The binder covers a patch of exposed strands on a DUF4873 domain-containing protein from Streptomyces, along with the neighbouring loops and part of a helix. These are model predictions, of structure and binding alike, so experiments could tell a different story.

Target sequence: MAKRYESEAHVVIGGEEIPVYARFDVFTDSGIKQWHGTLGSSEPGLGYKLVTADRVRLCMPDGKEGAIVATHADGGELVPFTGSGPSPT

Starting minibinder, 91 residues: SSEKYKKIFRLFLKEGAKRLGGRILKIQEEPTTIAGKLLVPDPKKPGPKDKVIIVAVMNFSENPHIRIIGADEKSKKELEKIFEEAIKKVQ

This is the structural model for those sequences.
């Protein structure tokens, strides 16, 4: 069973903080905890920024952070991502 | 503690890019995972400008394993084979 989270948040890219709205599920598959979801933002070119970045962290309002990898960049409002390591929950 | 796994993953990405006719966009390193992004020709579209991103994430906090996102089934199987080859070469 997956647990769903959604929250205002921000991503950190090379010291730049970008406000986003994060929606993601945290679940266990084959004994391994995984998470993935989407980021919403009005930031122009967010998807491109994320796919070309060396390191991207999703930062939740409570201060917890998780590393993410954008999985597609098409210029749309929503940027899909997968977690790379522990979820920020 | 992770240098062997990083070496395996980098070799895997290099061979994956070569065999799929693409290039490595970025590698993201974390304490227990490493992720890479490949930009490869879209197998469903005829033009050389039609590219897709394949994301591979290797988790090595326990037994090492890899997840491949955004690849068609044929490319996914090829990348899994390349990963197994890379493990053997670095051992």
């Amino acid at each position: 069973m997956a647990k769903r989270y959604e929250s205002e948040a921000h991503v950190v890219i090379g010291g730049e903080e970008i406000p986003v709205y994060a929606r993601f599920d945290v679940f266990t598959d084959s004994g391994i905890k995984q998470w993935h979801g989407t980021l919403g933002s009005s930031e122009p070119g967010l998807g491109y920024k994320l796919v070309t970045a060396d390191r991207v962290r999703l930062c939740m309002p409570d201060g917890k952070e998780g590393a993410i990898v954008a999985t597609h960049a098409d210029g749309g409002e929503l940027v899909p991502f997968t977690g790379s390591g522990p979820s920020p929950t | 503690s992770s240098e062997k796994y990083k070496k395996i993953f980098r070799l895997f990405l290099k061979e994956g890019a070569k065999r799929l006719g693409g290039r490595i966009l970025k590698i993201q390193e974390e304490p227990t995972t490493i992720a890479g992004k490949l930009l490869v020709p879209d197998p469903k579209k005829p033009g050389p400008k039609d590219k897709v991103i394949i994301v591979a994430v290797m988790n090595f906090s326990e037994n090492p394993h890899i997840r491949i996102i955004g690849a068609d089934e044929k490319s996914k199987k090829e990348l899994e084979k390349i990963f197994e080859e890379a493990i053997k070469k670095v051992q």

The target's Val69, Ala70 and Thr71 run through the middle of the patch. Helical Val51 and the loop carrying Asp54 and Arg55 flank them, as do Ile32, Gln34 and the stretch from Thr82 to Ser84. The binder meets this surface with four strands. Each step mutates the incumbent, the best design so far, and is judged against it.

## Step 1: V55M

The binder's Val55, on strand 3, rests against the target's Val69 and Thr71. With methionine there, the modelled interface deteriorates, and valine stays. The variant cannot be placed reliably, but a longer side chain may simply not fit.

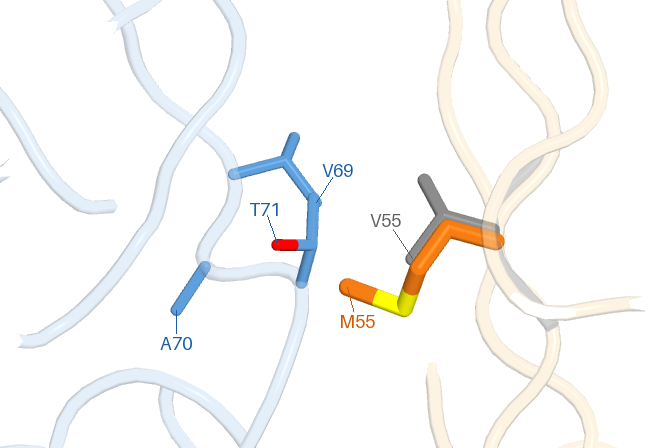
V55M beside target Val69, Ala70 and Thr71, with the old side chain gray, the new one orange and the target blue. Throughout, dashed lines are the polar contacts of just the one model drawn; a bond that most other predictions lack is treated as absent in the text.

## Step 2: I53L

Ile53, on the same binder strand, touches only the target's Val51. Leucine improves the modelled interface greatly and is carried forward. It keeps Val51 and reaches target Thr71, while the binder's Leu25 meets Val51 and its Lys37 gains a hydrogen bond to the Ala53 backbone. Reaching Thr71 may help seat the strand.

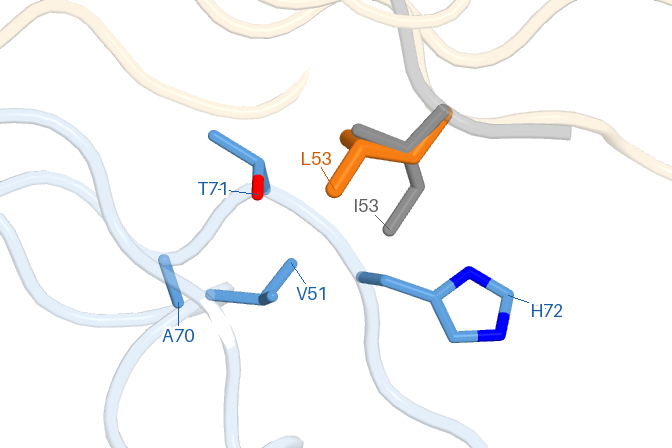
I53L among target Val51, Ala70, Thr71 and His72.

## Step 3: R67N

On binder strand 4, Arg67 lies along the target's Gln34 and hydrogen-bonds to Thr82 and the Gly83 backbone. The modelled interface deteriorates with asparagine, so arginine remains. Asn67 bonds to Gln34 instead, and is probably too short to reach arginine's other partners.

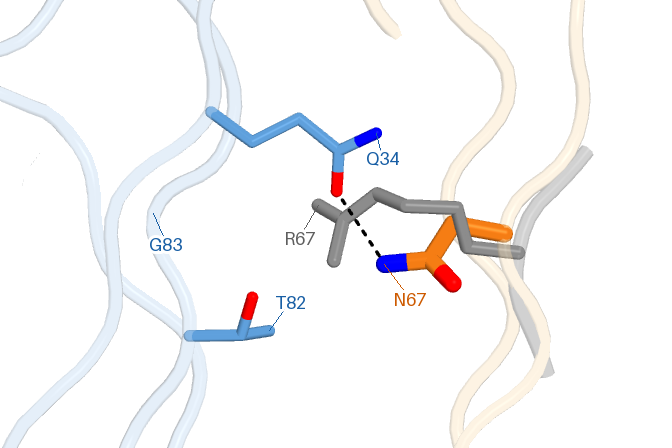
R67N with target Gln34, Thr82 and Gly83.

## Step 4: E29F

Glu29, on binder strand 1, only grazes the target's Arg55. Phenylalanine leaves the modelled interface essentially unchanged and is not kept. The ring is just as marginal a contact, suggesting that this position contributes little.

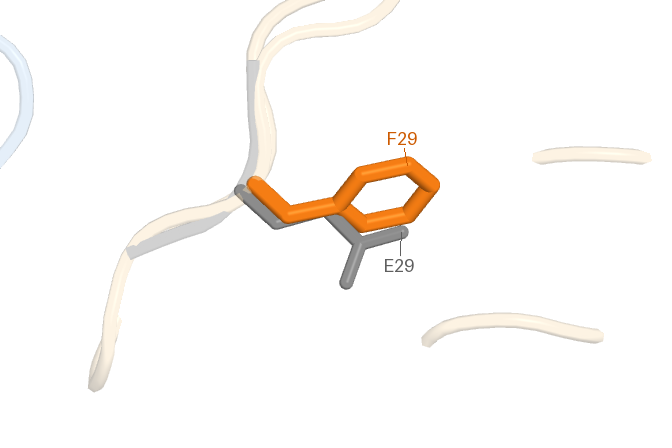
E29F, with no target residue near enough to draw.

## Step 5: Q28M, E29R and R67E

The binder's Gln28 touches target Asp54 and bonds to the Ile68 backbone, Glu29 skims Arg55, and Arg67 engages Gln34, Thr82 and Gly83. When all three change, the modelled interface deteriorates sharply, and the incumbent stands. No dependable arrangement emerges. Losing the hydrogen-bond donors at 28 and 67 is a plausible cause, though the effects cannot be separated.

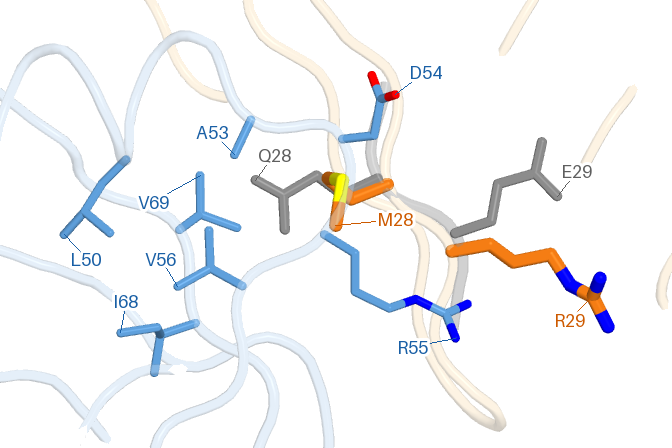
Q28M and E29R laid onto the incumbent's pose, near target Asp54, Arg55 and Ile68.

## Step 6: K37N

From binder strand 2, Lys37 bonds to the target backbone at Leu50, Val51 and Ala53, and leans on Val51 and Val69. The modelled interface improves with asparagine, which joins the incumbent. Asn37 retains only the Val51 backbone bond, but the binder's Lys26 takes over those to Leu50 and Ala53, shifting its packing from Thr52 and Ala53 to Val51. The shorter residue perhaps makes room for that lysine at the helix end.

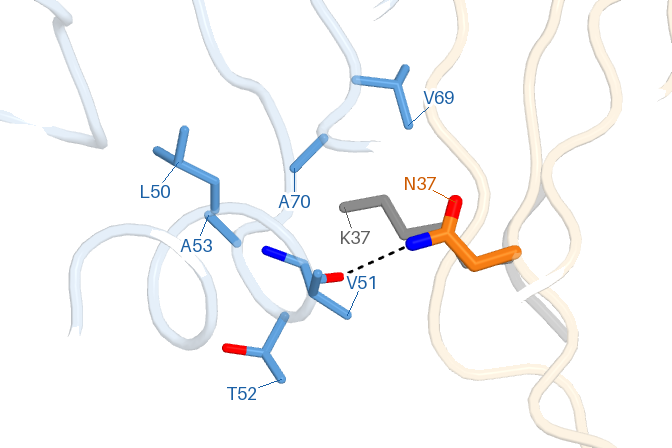
K37N near target Leu50, Val51, Ala53 and Val69.

## Step 7: T33L

Thr33, also on binder strand 2, sits against the target's Ser84 and hydrogen-bonds to it. Leucine makes the modelled interface deteriorate badly and is dropped. With no trustworthy placement to inspect, the likely explanation is the missing hydroxyl, the added bulk, or both.

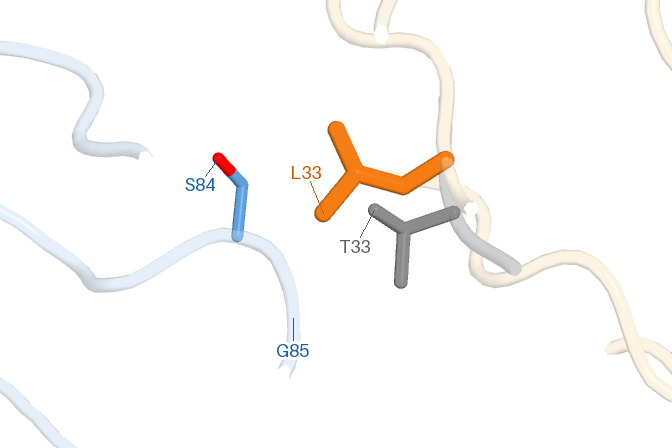
T33L beside target Ser84 and Gly85.

## Step 8: V55W, V57Q and I69Y

These binder residues cover the central patch: Val55 meets target Val69 and Thr71, Val57 meets Ser84, and Ile69 meets Thr71 and Thr82. Enlarging them together causes a severe deterioration of the modelled interface, and none is kept. The binder finds no convincing position. Crowding seems likely, but no single mutation can be blamed.

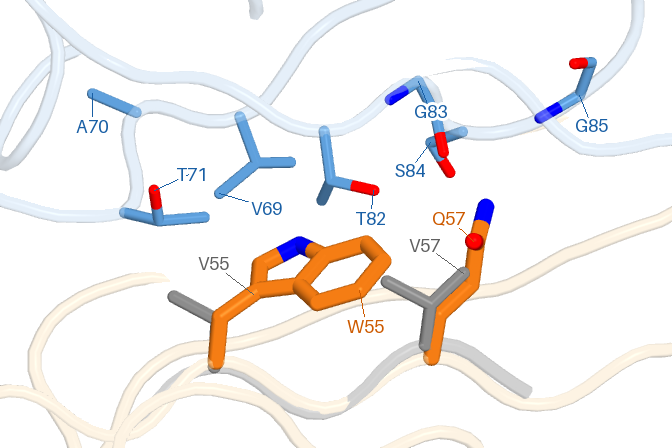
V55W and V57Q laid onto the incumbent's pose, near target Val69, Thr71, Thr82 and Ser84.

## Step 9: H65I

His65, on binder strand 4, contacts the target's Ile32. With isoleucine the modelled interface improves, giving a new incumbent. Ile32 remains the only partner, so the contacts do not explain the gain, although an aliphatic neighbour may suit it in this setting.

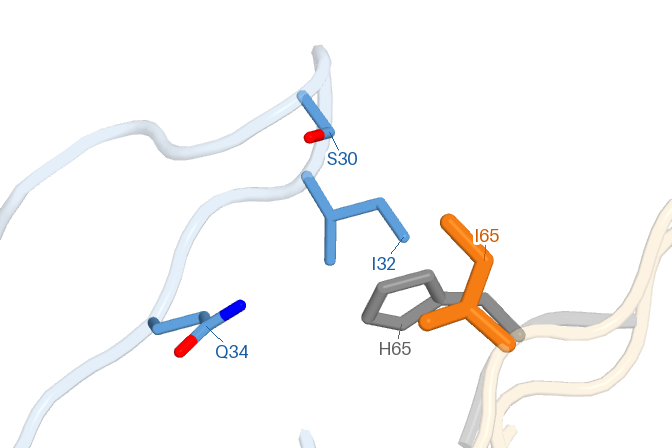
H65I with target Ser30, Ile32 and Gln34.

## Step 10: V55T, N59D and I65H

The binder's Val55 lies on target Val69 and Thr71, Asn59 brushes Ile32, and Ile65, here returned to histidine, rests against Ile32. Together the mutations improve the modelled interface, and all are carried forward.

Thr55 preserves valine's contacts and adds a hydrogen bond to the target's Ala70 backbone. Asp59 has no persistent partner, and His65 still meets Ile32. Elsewhere in the binder, Asn37 moves its backbone bond from Val51 to Ala70, Leu53 reaches His72, and Leu25 touches Val51. Threonine, with valine's shape plus a hydroxyl, is an attractive explanation, but this step does not isolate it.

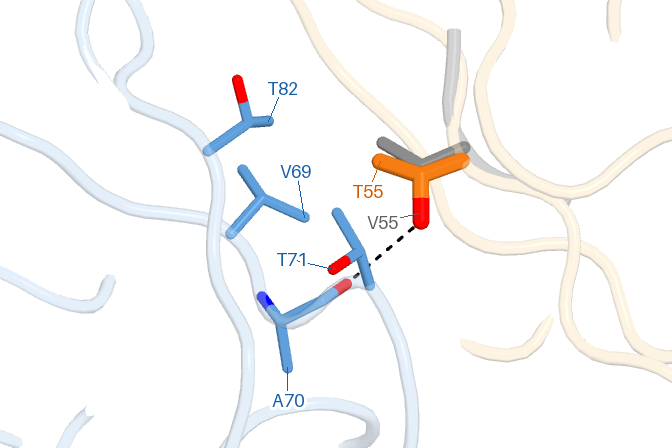
V55T against target Val69, Ala70, Thr71 and Thr82.

## Step 11: N37D

The binder's Asn37 now touches target Val51 and bonds to the Ala70 backbone. On substituting aspartate, the modelled interface deteriorates steeply, so asparagine stays. The complex is too uncertain to read, but a carboxylate cannot donate a hydrogen bond and would probably sit poorly beside backbone carbonyls.

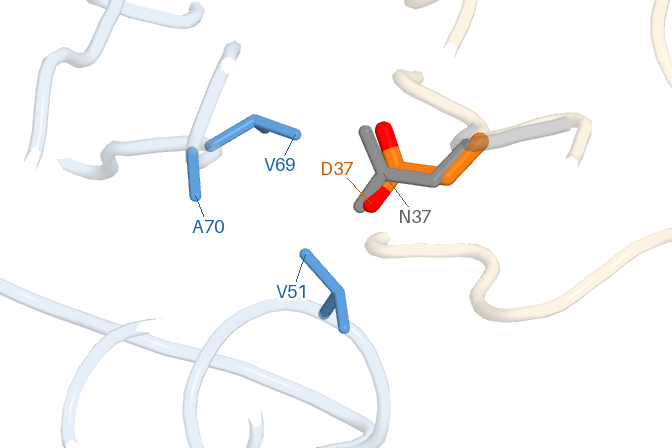
N37D laid onto the incumbent's pose, near target Val51, Val69 and Ala70.

## Step 12: E30Q

Glu30, in a binder loop, contacts the target's Ala67 and Arg55, forming a salt bridge with the latter. The modelled interface deteriorates greatly with glutamine, and glutamate is retained. Gln30 keeps Ala67 but loses Arg55, and the binder's Lys26 slips off Val51. Since the side chains are similar in size, charge is probably what matters.

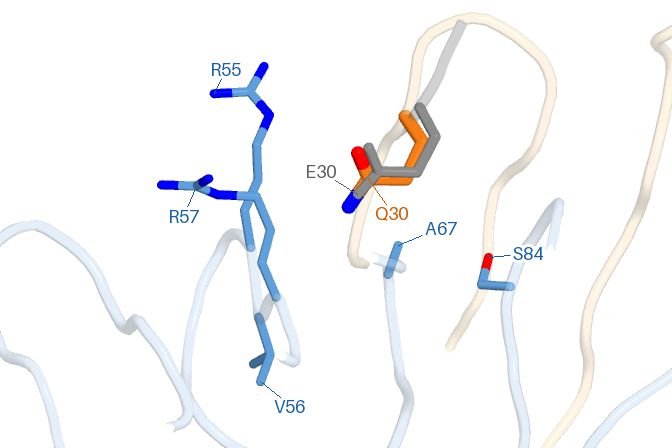
E30Q near target Arg55, Arg57 and Ala67.

## Step 13: E29W, E30W and T55Q

In the incumbent, Glu29 hardly reaches target Arg55, Glu30 pairs with it and touches Ala67, and Thr55 engages Val69, Ala70 and Thr71. A large deterioration of the modelled interface follows these mutations, and all are discarded. The variant has no reliable docking. The lost salt bridge and a longer residue at 55 could both contribute.

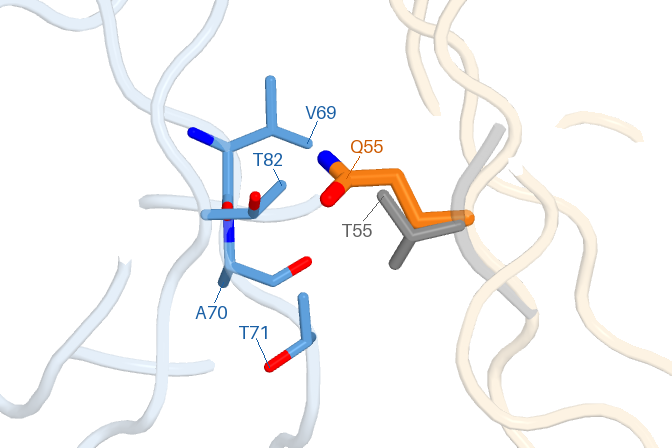
T55Q laid onto the incumbent's pose, near target Val69, Ala70 and Thr71.

## Step 14: A35M

Ala35, on binder strand 2, makes only glancing contact with the target's Val69 and Ser84. With methionine the modelled interface deteriorates heavily, so alanine remains. Met35 does settle against both residues, but the binder's Gln28 loses its bond to the Ile68 backbone. The extra bulk may prop the surfaces apart.

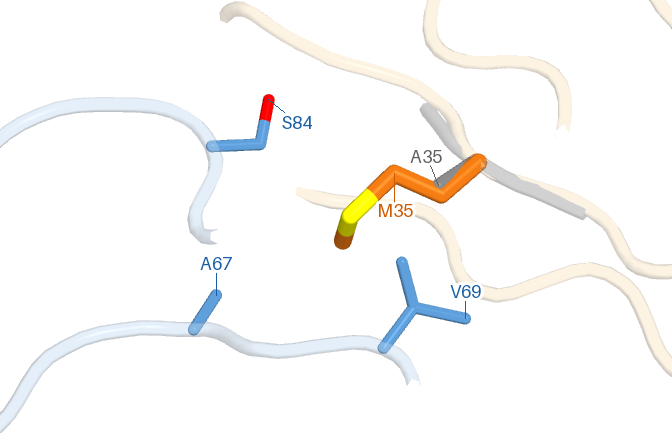
A35M among target Ala67, Val69 and Ser84.

## Step 15: E30R

This mutation reverses the charge of binder Glu30, the partner of target Arg55 and Ala67. The modelled interface deteriorates drastically, leaving the incumbent in place. No clear binding geometry results. Repulsion from Arg55 is the natural inference, consistent with the cost of neutralising this position.

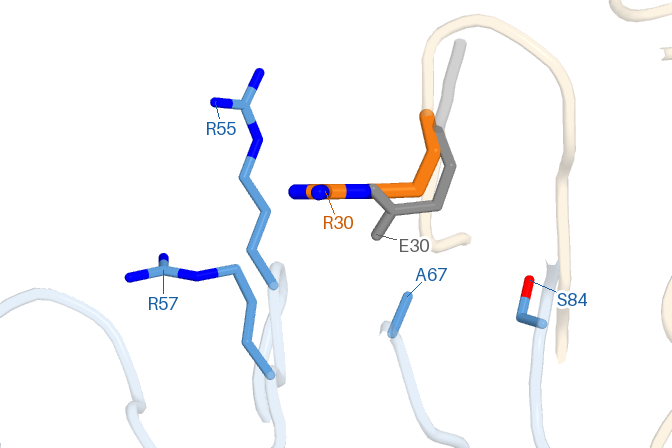
E30R near target Arg55, Arg57 and Ala67.

## Step 16: L53V

The binder's Leu53 spans the target's Val51, Thr71 and His72. The modelled interface holds about level with valine, and leucine stays. Val53 keeps only Thr71, and binder Thr55 loses its Ala70 bond. New packing by the binder's Leu25, Lys26 and Gln28 against target Thr52, Ala53 and Asp54 may compensate. Valine and leucine share the Thr71 contact that isoleucine lacks in the starting design.

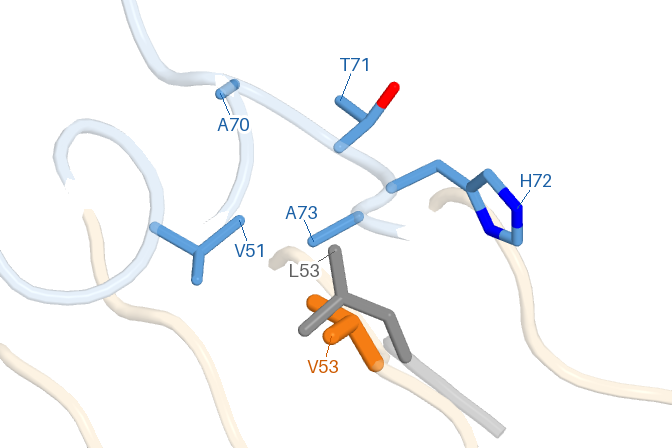
L53V among target Val51, Thr71 and His72.

## What the target wants

The best design is that of step 10, which carries K37N, I53L, V55T and N59D. Its modelled interface is confidently placed and greatly improved over the start.

Best sequence: SSEKYKKIFRLFLKEGAKRLGGRILKIQEEPTTIAGNLLVPDPKKPGPKDKVLITAVMDFSENPHIRIIGADEKSKKELEKIFEEAIKKVQ

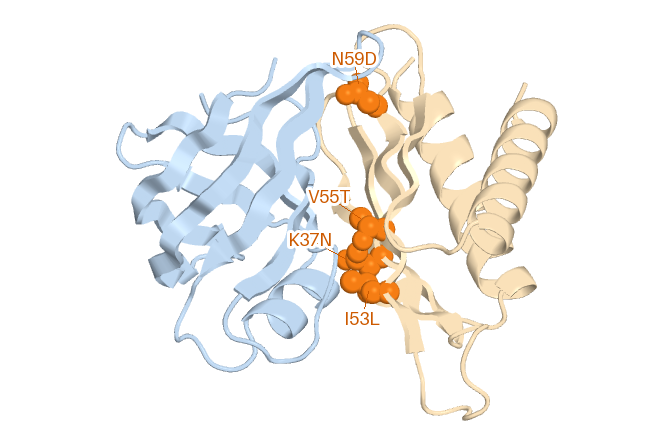
The whole final complex, with the target pale blue, the binder pale orange and side chains that differ from the start as orange spheres.

The predictions favor compact side chains over the target's central strand: alanine at binder position 35, a residue the size of threonine or valine at 55, and leucine or valine at 53 touching Thr71. The binder's Val57 and Ile69 complete this layer, though neither is tested alone. At 65, isoleucine beats histidine against target Ile32 in the direct comparison, although the best design has histidine.

Around that centre, the predictions favor specific polar partners: Glu30 for the target's Arg55, Thr33 for Ser84, a neutral Asn37 for the backbone at Val51 or Ala70, and a long Arg67 for Gln34, Thr82 and Gly83. The binder's Lys26 and Gln28 satisfy further target backbone groups, while position 29 appears to matter little. They disfavor added bulk at 35 or 55, leucine at 33, a short side chain at 67, an acid at 37, and loss of the negative charge at 30.